Mutations in a minibinder against a SWIM-type domain-containing protein

The starting design was a 93-residue minibinder whose four helices all lay against its target, a SWIM-type domain-containing protein from Chrysomeloidea. All structures and binding outcomes here were computed, not measured.

Starting design: DEEKYEEKIEKFEKVIKLMEKLLKKVENKKYKSELSFLLKAAKELSEELSEKFEKYKKGEISSKKFRKFLYAVAFFTHPDMHEFLEEIEEDLD

Target, possibly one domain of the protein: MILRSLDNKMFQKSVVSDLAVEALREAERTYKMTGILEEHILENLYSFFGDNLLSATELLDKCKLIQYTLQEDTRSVYKIITSKEQCTIYDNINFCHCETFRVDVLEKGESFTCKHVLAVKLGKIMNMATKEVVSGAQMVEFLNEQFISLTES

In silico complex, binder last:
């Protein structure tokens, strides 16, 4: 009831987006059975994500992935940490502060997502994250990190 | 451009108000915790965005620089956020 007044005018889904989500779900199902991402699964994912898939897997090979949560069942913030960069991604919201996401996803509409969001999705599938419990204040701080694209005037 | 920016800010403010209304009704501790930190972050972003928008209108920051702040609004107006808020609303029984 509350949401109906603003529902579909503000929020829309793409059919392409649904197919990409289903490809990730299939990757999860097969990974649970075989313990690997098989070639045909990777080829299917590549058809949706392109070079971002390659970049995401390369990032996962080099990173530490940390899942931050308030408690066991709450939605999480993920941090991707490498020697060169650090990125913060809120789970299940397709958003990243990186320039690729801003330009290629939001401005141009040419990509579904960036390597960072995709790396979190793949890292979840492959159970690569270490889990840490944090406070609500820390969760707010992490969300602000996701929003900040720091520029001095 | 200014009119488009105002429209996006208004949509964001409406999402904030929806989150506030839901928070008052939610009893599930998990959803209450999640909505609480999301709403706090949204309000902090809204305050910063208002300050930057006033500077943009005065010519103190460029349209390109203001858009970088405005892009964060896409997190809260994203269809994924709508889906999450619907999940909470369905649990209000």
């Amino acid at each position: 009831m509350i949401l109906r007044s603003l529902d579909n005018k503000m929020f829309q889904k793409s059919v392409v987006s649904d197919l990409a989500v289903e490809a990730l779900r299939e990757a999860e199902r097969t990974y649970k059975m075989t313990g690997i991402l098989e070639e045909h699964i990777l080829e299917n994912l590549y058809s949706f994500f392109g070079d971002n898939l390659l970049s995401a897997t390369e990032l996962l090979d080099k990173c530490k992935l940390i899942q931050y949560t308030l408690q066991e069942d709450t939605r999480s913030v993920y941090k991707i940490i490498t020697s060169k960069e650090q990125c913060t991604i809120y789970d299940n919201i397709n958003f990243c502060h990186c320039e690729t996401f801003r330009v290629d996803v939001l401005e141009k509409g040419e990509s579904f997502t960036c390597k960072h969001v995709l790396a979190v999705k793949l890292g979840k599938i492959m159970n690569m994250a270490t889990k840490e419990v944090v406070s609500g204040a820390q969760m707010v701080e992490f969300l602000n990190e996701q929003f900040i694209s720091l520029t001095e005037s | 451009d200014e009119e488009k920016y105002e429209e996006k800010i208004e949509k964001f403010e409406k999402v904030i108000k929806l989150m506030e209304k839901l928070l008052k009704k939610v009893e599930n501790k998990k959803y209450k915790s999640e909505l609480s930190f999301l709403l706090k972050a949204a309000k902090e972003l809204s305050e910063e965005l208002s300050e930057k928008f006033e500077k943009y209108k005065k010519g103190e920051i460029s349209s390109k620089k203001f858009r970088k702040f405005l892009y964060a609004v896409a997190f809260f107006t994203h269809p994924d956020m709508h889906e999450f808020l619907e999940e909470i609303e369905e649990d209000l029984d």

Binder helix 1 met target I2, L3, L6 and M10, while helix 2 ran from target D73, T74 and R75 to the target helix bearing M139 and L143. Helix 3 placed binder F75 among target Y90, I93, F95 and F147. Binder H78 and D80 hydrogen-bonded to the backbone of target N94, and helix 4 continued to the target's amino terminus. Below, residues belong to the binder unless assigned to the target.

Predicted affinity following F37Y, A74I and T77W turned out far lower. In the starting design, F37 had rested against target L70, Y90, M139 and L143, A74 had met target F95 and L106, and T77 had grazed target M10 and F11. All three mutations added bulk, so crowding was plausible, but the variant could not be placed reliably on the target and no single cause could be identified.

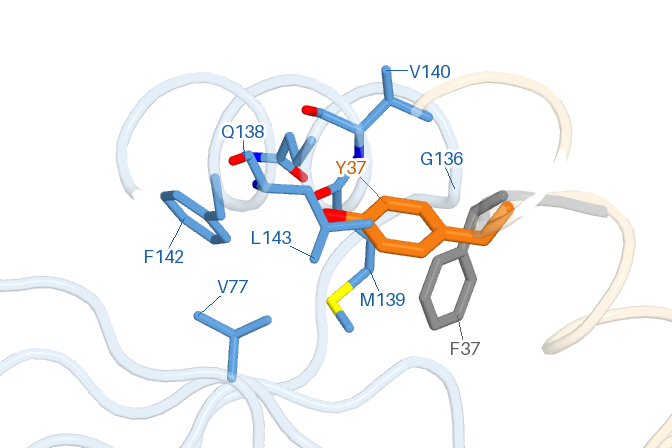
F37Y overlaid on the earlier pose near target M139 and L143, with the old side chain gray, the new one orange and target residues blue. Each close-up shows one of several predicted models, with close polar atoms joined by dashes; the discussion ignores those that don't recur across predictions.

The combination of K25I, A41I and E86D hurt predicted binding severely. In helix 2, I41 kept the alanine's contact with target L143 and added target V140 and F147, but the nearby hydrogen bond from E44 to target N144 disappeared. I25 let go of target I2, the shorter D86 only brushed target L3, and E89 lost its bond to that leucine's backbone. The extra nonpolar contact apparently did not offset these losses.

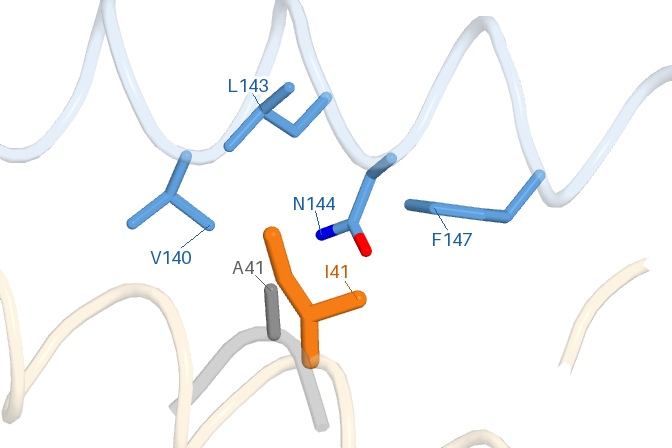
A41I beside target V140, L143, N144 and F147.

When K65S, M81I and E83T were introduced, the computed verdict was impairment. T83 lost the salt bridge that the glutamate had made from helix 4 to target K13, and S65 retained little of the lysine's contact with target S153. I81 met target I93 as the methionine had. The missing charge pair may have contributed, although it was not tested alone.

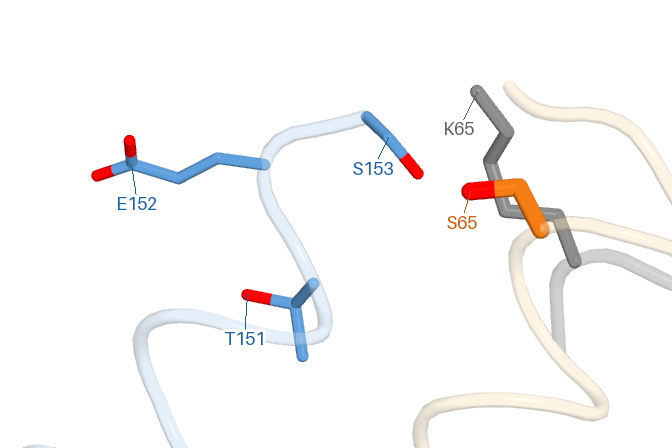
K65S near target T151, E152 and S153.

Modelled affinity after P79N, F84Q and E89I was far lower, and no dependable pose emerged. In helix 4, P79 had touched target F11, Q12 and K13, F84 had lain against target R75, and E89 had hydrogen-bonded to the backbone of target I2 and L3. Replacing two nonpolar rings with amides and an acid with a hydrocarbon could have disturbed any of these sites.

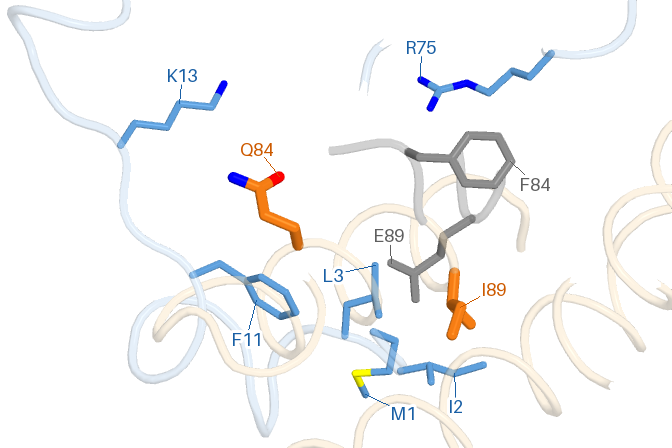
E89I and F84Q overlaid on the earlier pose, with target M1, I2, L3 and R75.

The F84Y change helped predicted binding, and this variant replaced the starting design as the best design so far. Tyrosine lay against target R75 just as phenylalanine had. An aromatic ring with a hydroxyl may suit an arginine neighbour, but no new hydrogen bond appeared, and the contacts did not explain the gain. K11 and K21 even lost contact with target M10 and I2, respectively.

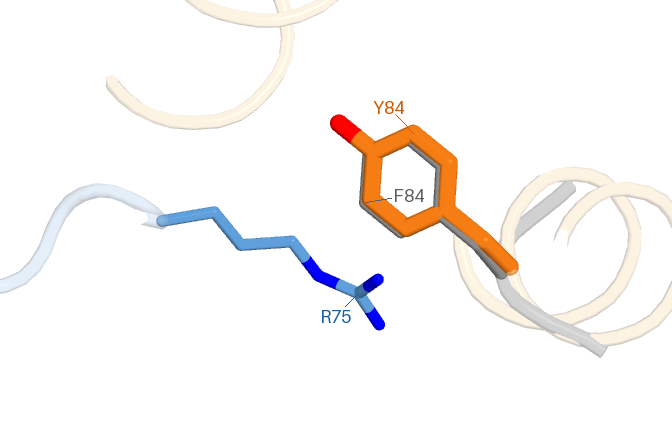
F84Y beside target R75.

With F37L, F76S and D80L added, the prediction was severe impairment, and the binder's position became uncertain. The mutations removed the aromatic rings that had met target L143 and F147, along with the aspartate that had hydrogen-bonded to the backbone of target N94. A leucine side chain cannot form hydrogen bonds, which offered one possible explanation.

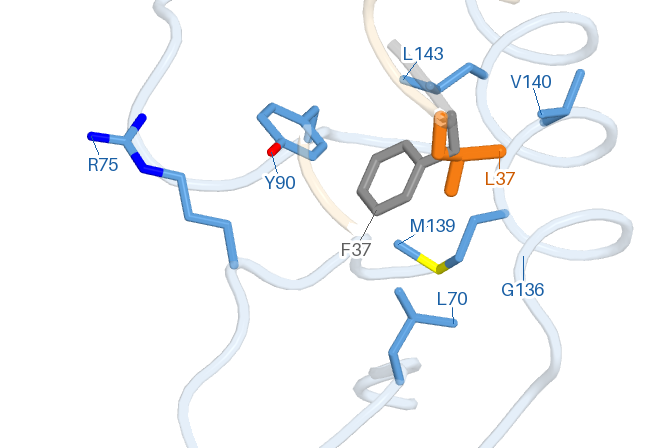
F37L overlaid on the earlier pose, among target L70, Y90, M139 and L143.

Computed affinity following F37V, A72L and F76H turned out higher, and all three joined F84Y in the best design so far. The smaller V37 kept target L70 and M139, gave up target Y90 and L143, and gained target G136. Where A72 had touched only target F147, leucine also reached target Q146 and L150. H76 made no lasting contact, whereas the phenylalanine had met target F147. Broader nonpolar coverage of this target helix by L72 may have helped, but the credit belonged to the set.

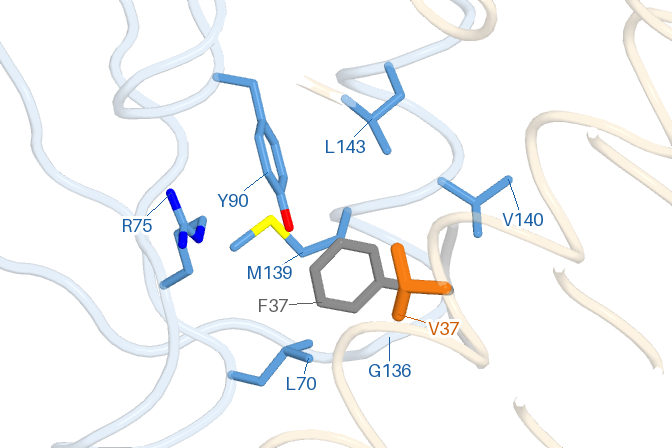
F37V among target L70, Y90, G136 and M139.

Together, K11Q, D80Y and M81I hurt modelled binding greatly. D80 had formed a salt bridge with target K13 as well as its bond to the backbone of target N94. Tyrosine made neither and settled against target Y90, I93 and L143. Q11 lost target M10, I81 lost target I93, and the whole binder shifted, with K30 leaving target D73 and T74. This suggested that the aspartate's polar contacts helped hold the binder in register.

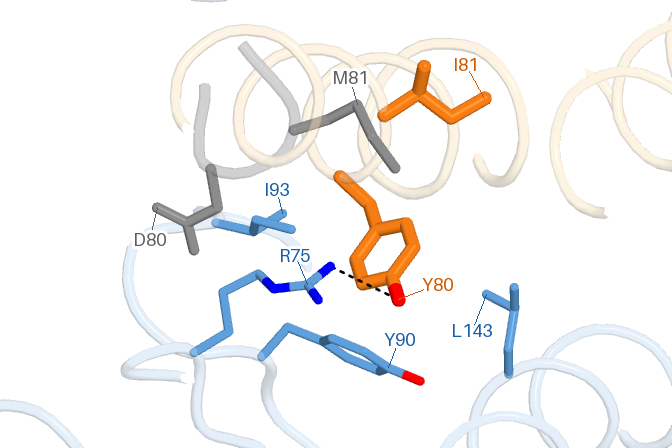
D80Y and M81I near target R75, Y90, I93 and L143, with the old binder overlaid on the new pose.

When K52E, F75W and P79Y were introduced, the modelled result was a large impairment, with no trustworthy arrangement of the complex. F75 had nestled among target Y90, I93, F95 and L143, P79 had met target F11, and K52 had only skimmed target F147 and T151. Tryptophan may have been too large for that hydrophobic site, although the charge reversal or the loss of proline could also have mattered.

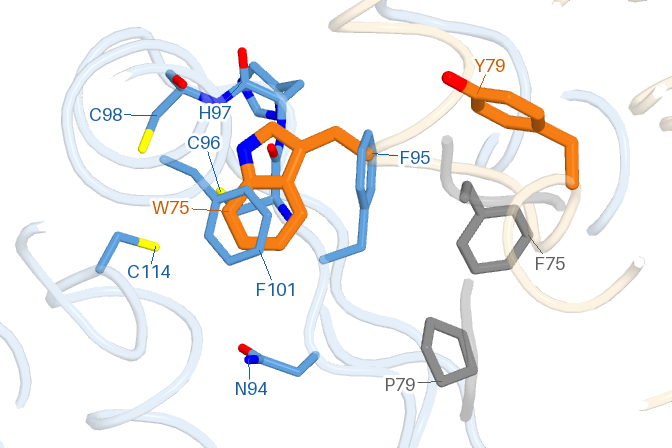
F75W and P79Y overlaid on the earlier pose, with target N94, F95, H97 and F101.

Predicted affinity after V37K was far lower, and the model could not settle on a pose. Valine had sat against target L70, G136 and M139, a nonpolar patch with no acidic partner for lysine. Because this mutation was made alone, the loss could be assigned to position 37, probably reflecting the cost of burying a long, charged side chain.

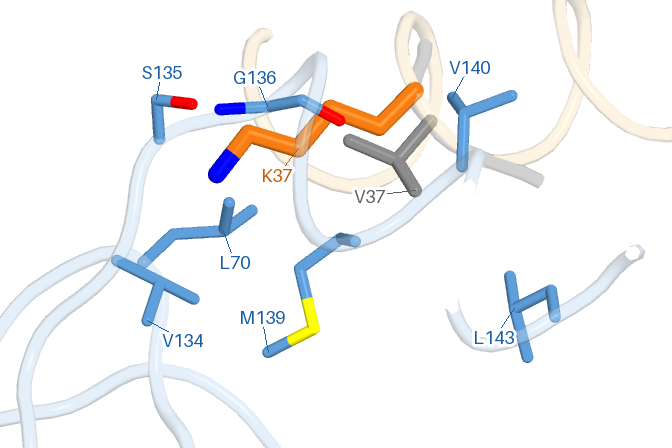
V37K overlaid on the earlier pose, near target L70, G136, M139 and V140.

The set L18W, F75S and H82K was predicted to hurt binding badly and left the pose unresolved. L18 had contacted target I2 and L6, and H82 had contacted target F11. Serine would leave most of the F75 site beside target Y90 and F95 empty. Both a larger and a smaller residue at 75 had now accompanied large losses, consistent with a good fit for phenylalanine, though neither was tested alone.

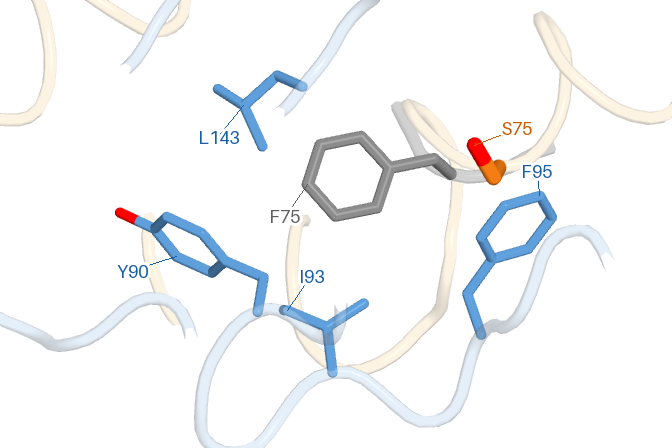
F75S overlaid on the earlier pose, among target Y90, I93, F95 and L143.

With K21F, F69L and H78S, the computed verdict was essentially no change, and the variant was not kept. F21 lost the lysine's contact with target I2, while L69 kept target F147 and T151 but not L150. S78 gave up the histidine's hydrogen bond to the backbone of target N94. Either these contacts were dispensable or gains elsewhere compensated, such as a new bond from Y71 to the backbone of target R102.

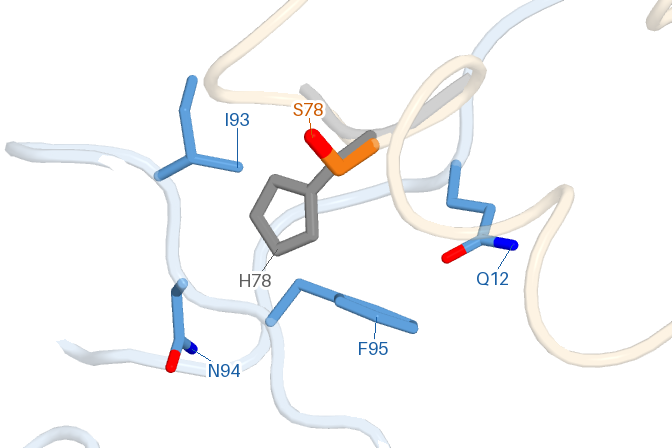
H78S near target Q12, I93, N94 and F95.

Modelled affinity following E34D, L45A and Y71H turned out higher, making this variant the best design so far. D34 preserved the glutamate's contacts with target T74 and R75, including the bond to the arginine's backbone. H71 kept target F95, H97 and R102 and the bond to the backbone of target C96, but lost target L106. A45 largely withdrew from target F147, which L49 and V73 now touched. The smaller side chains may have let the helices settle more closely, though their separate effects were unknown.

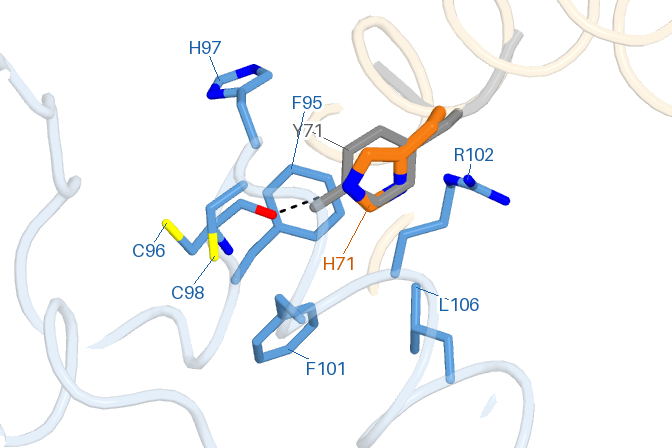
Y71H beside target F95, C96, H97, R102 and L106.

The E89I change hurt predicted binding sharply, and no reliable complex was obtained. By this stage E89, near the end of helix 4, touched only target L3, a contact too modest to explain the result. The glutamate may have favoured the target's amino terminus, or the β-branched isoleucine may have suited the helix poorly.

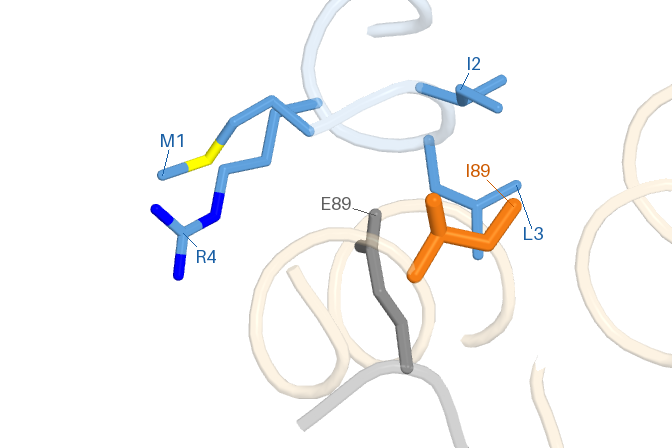
E89I overlaid on the earlier pose, with target M1, I2, L3 and R4.

When K21L, K30Y and L49W were introduced, the predicted verdict was impairment. L21 still met target I2, and Y30 extended the lysine's contact with target D73 to target Q71 and T74. However, W49 lost the leucine's contact with target F147, and F69 lost the same partner. The bulky tryptophan may have upset the packing around that ring.

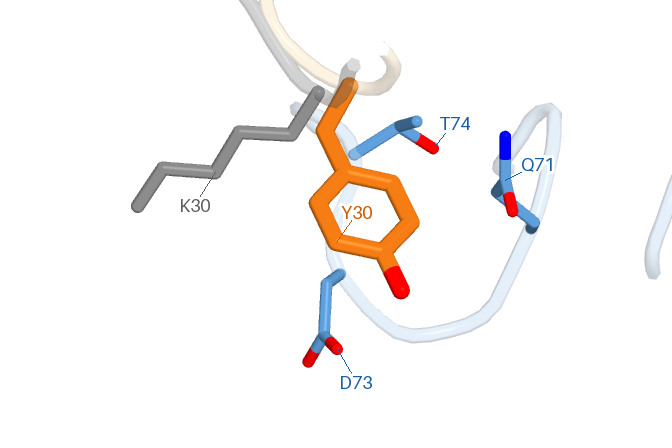
K30Y beside target Q71, D73 and T74.

Computed affinity after F69Y, T77S and E89I was far lower, with no convincing placement of the binder. F69 had lain against target F147, L150 and T151, whereas T77 had scarcely reached target M10 and F11. Since E89I, beside target L3, had produced a large loss by itself, the variant revealed little about the other two mutations.

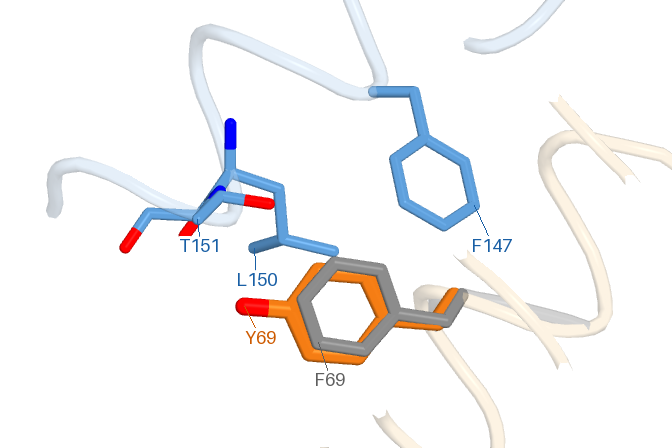
F69Y overlaid on the earlier pose, near target F147, L150 and T151.

The K30R change was about neutral for predicted binding and was not carried forward. Lysine had touched target D73, while arginine formed a salt bridge with it and also reached target T74. A charge pair at the edge of an interface competes with water, which may be why it brought no clear benefit.

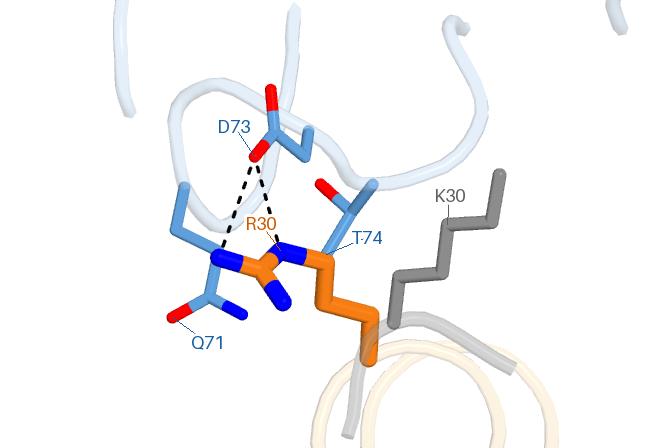
K30R beside target Q71, D73 and T74.

The best design overall carried E34D, F37V, L45A, Y71H, A72L, F76H and F84Y. It was predicted to bind far better than the starting design, and its interface was modelled with confidence.

Final design: DEEKYEEKIEKFEKVIKLMEKLLKKVENKKYKSDLSVLLKAAKEASEELSEKFEKYKKGEISSKKFRKFLHLVAFHTHPDMHEYLEEIEEDLD

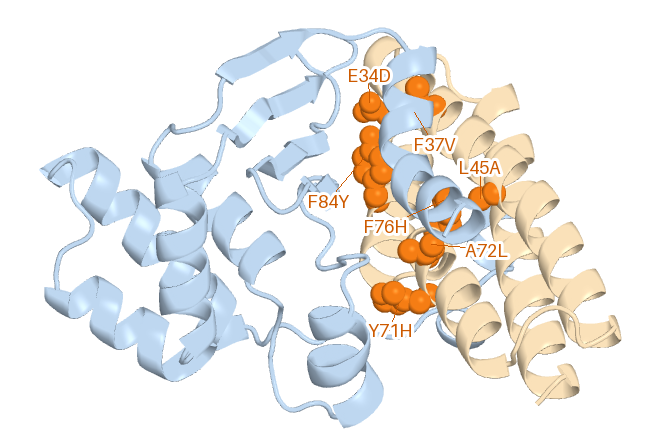
The whole final complex, with the target pale blue, the binder pale orange and the side chains that differ from the start as orange spheres.

For this target, the predictions favoured a hydrophobic centre built from side chains of well-matched size. It comprised phenylalanine at binder position 75 against target Y90, I93, F95 and L143, a compact valine at 37 against target L70 and M139, and L49, F69, L72 and V73 around target F147, with a small alanine nearby at 45. Around this centre, the favoured design hydrogen-bonded to the backbone of target loops, through D34 to target R75, H71 to target C96 and D80 to target N94. Most of these preferences rested on grouped mutations.

Single mutations gave the clearest guidance: the predictions favoured tyrosine over phenylalanine at 84, glutamate over isoleucine at 89, and valine over lysine at 37, while position 30 accepted lysine or arginine. With less certainty, they argued against resizing F75, replacing D80 with leucine or tyrosine, removing the acid at 83, or adding bulk at 41 or 49. Reaching more target residues was not in itself enough to improve predicted binding.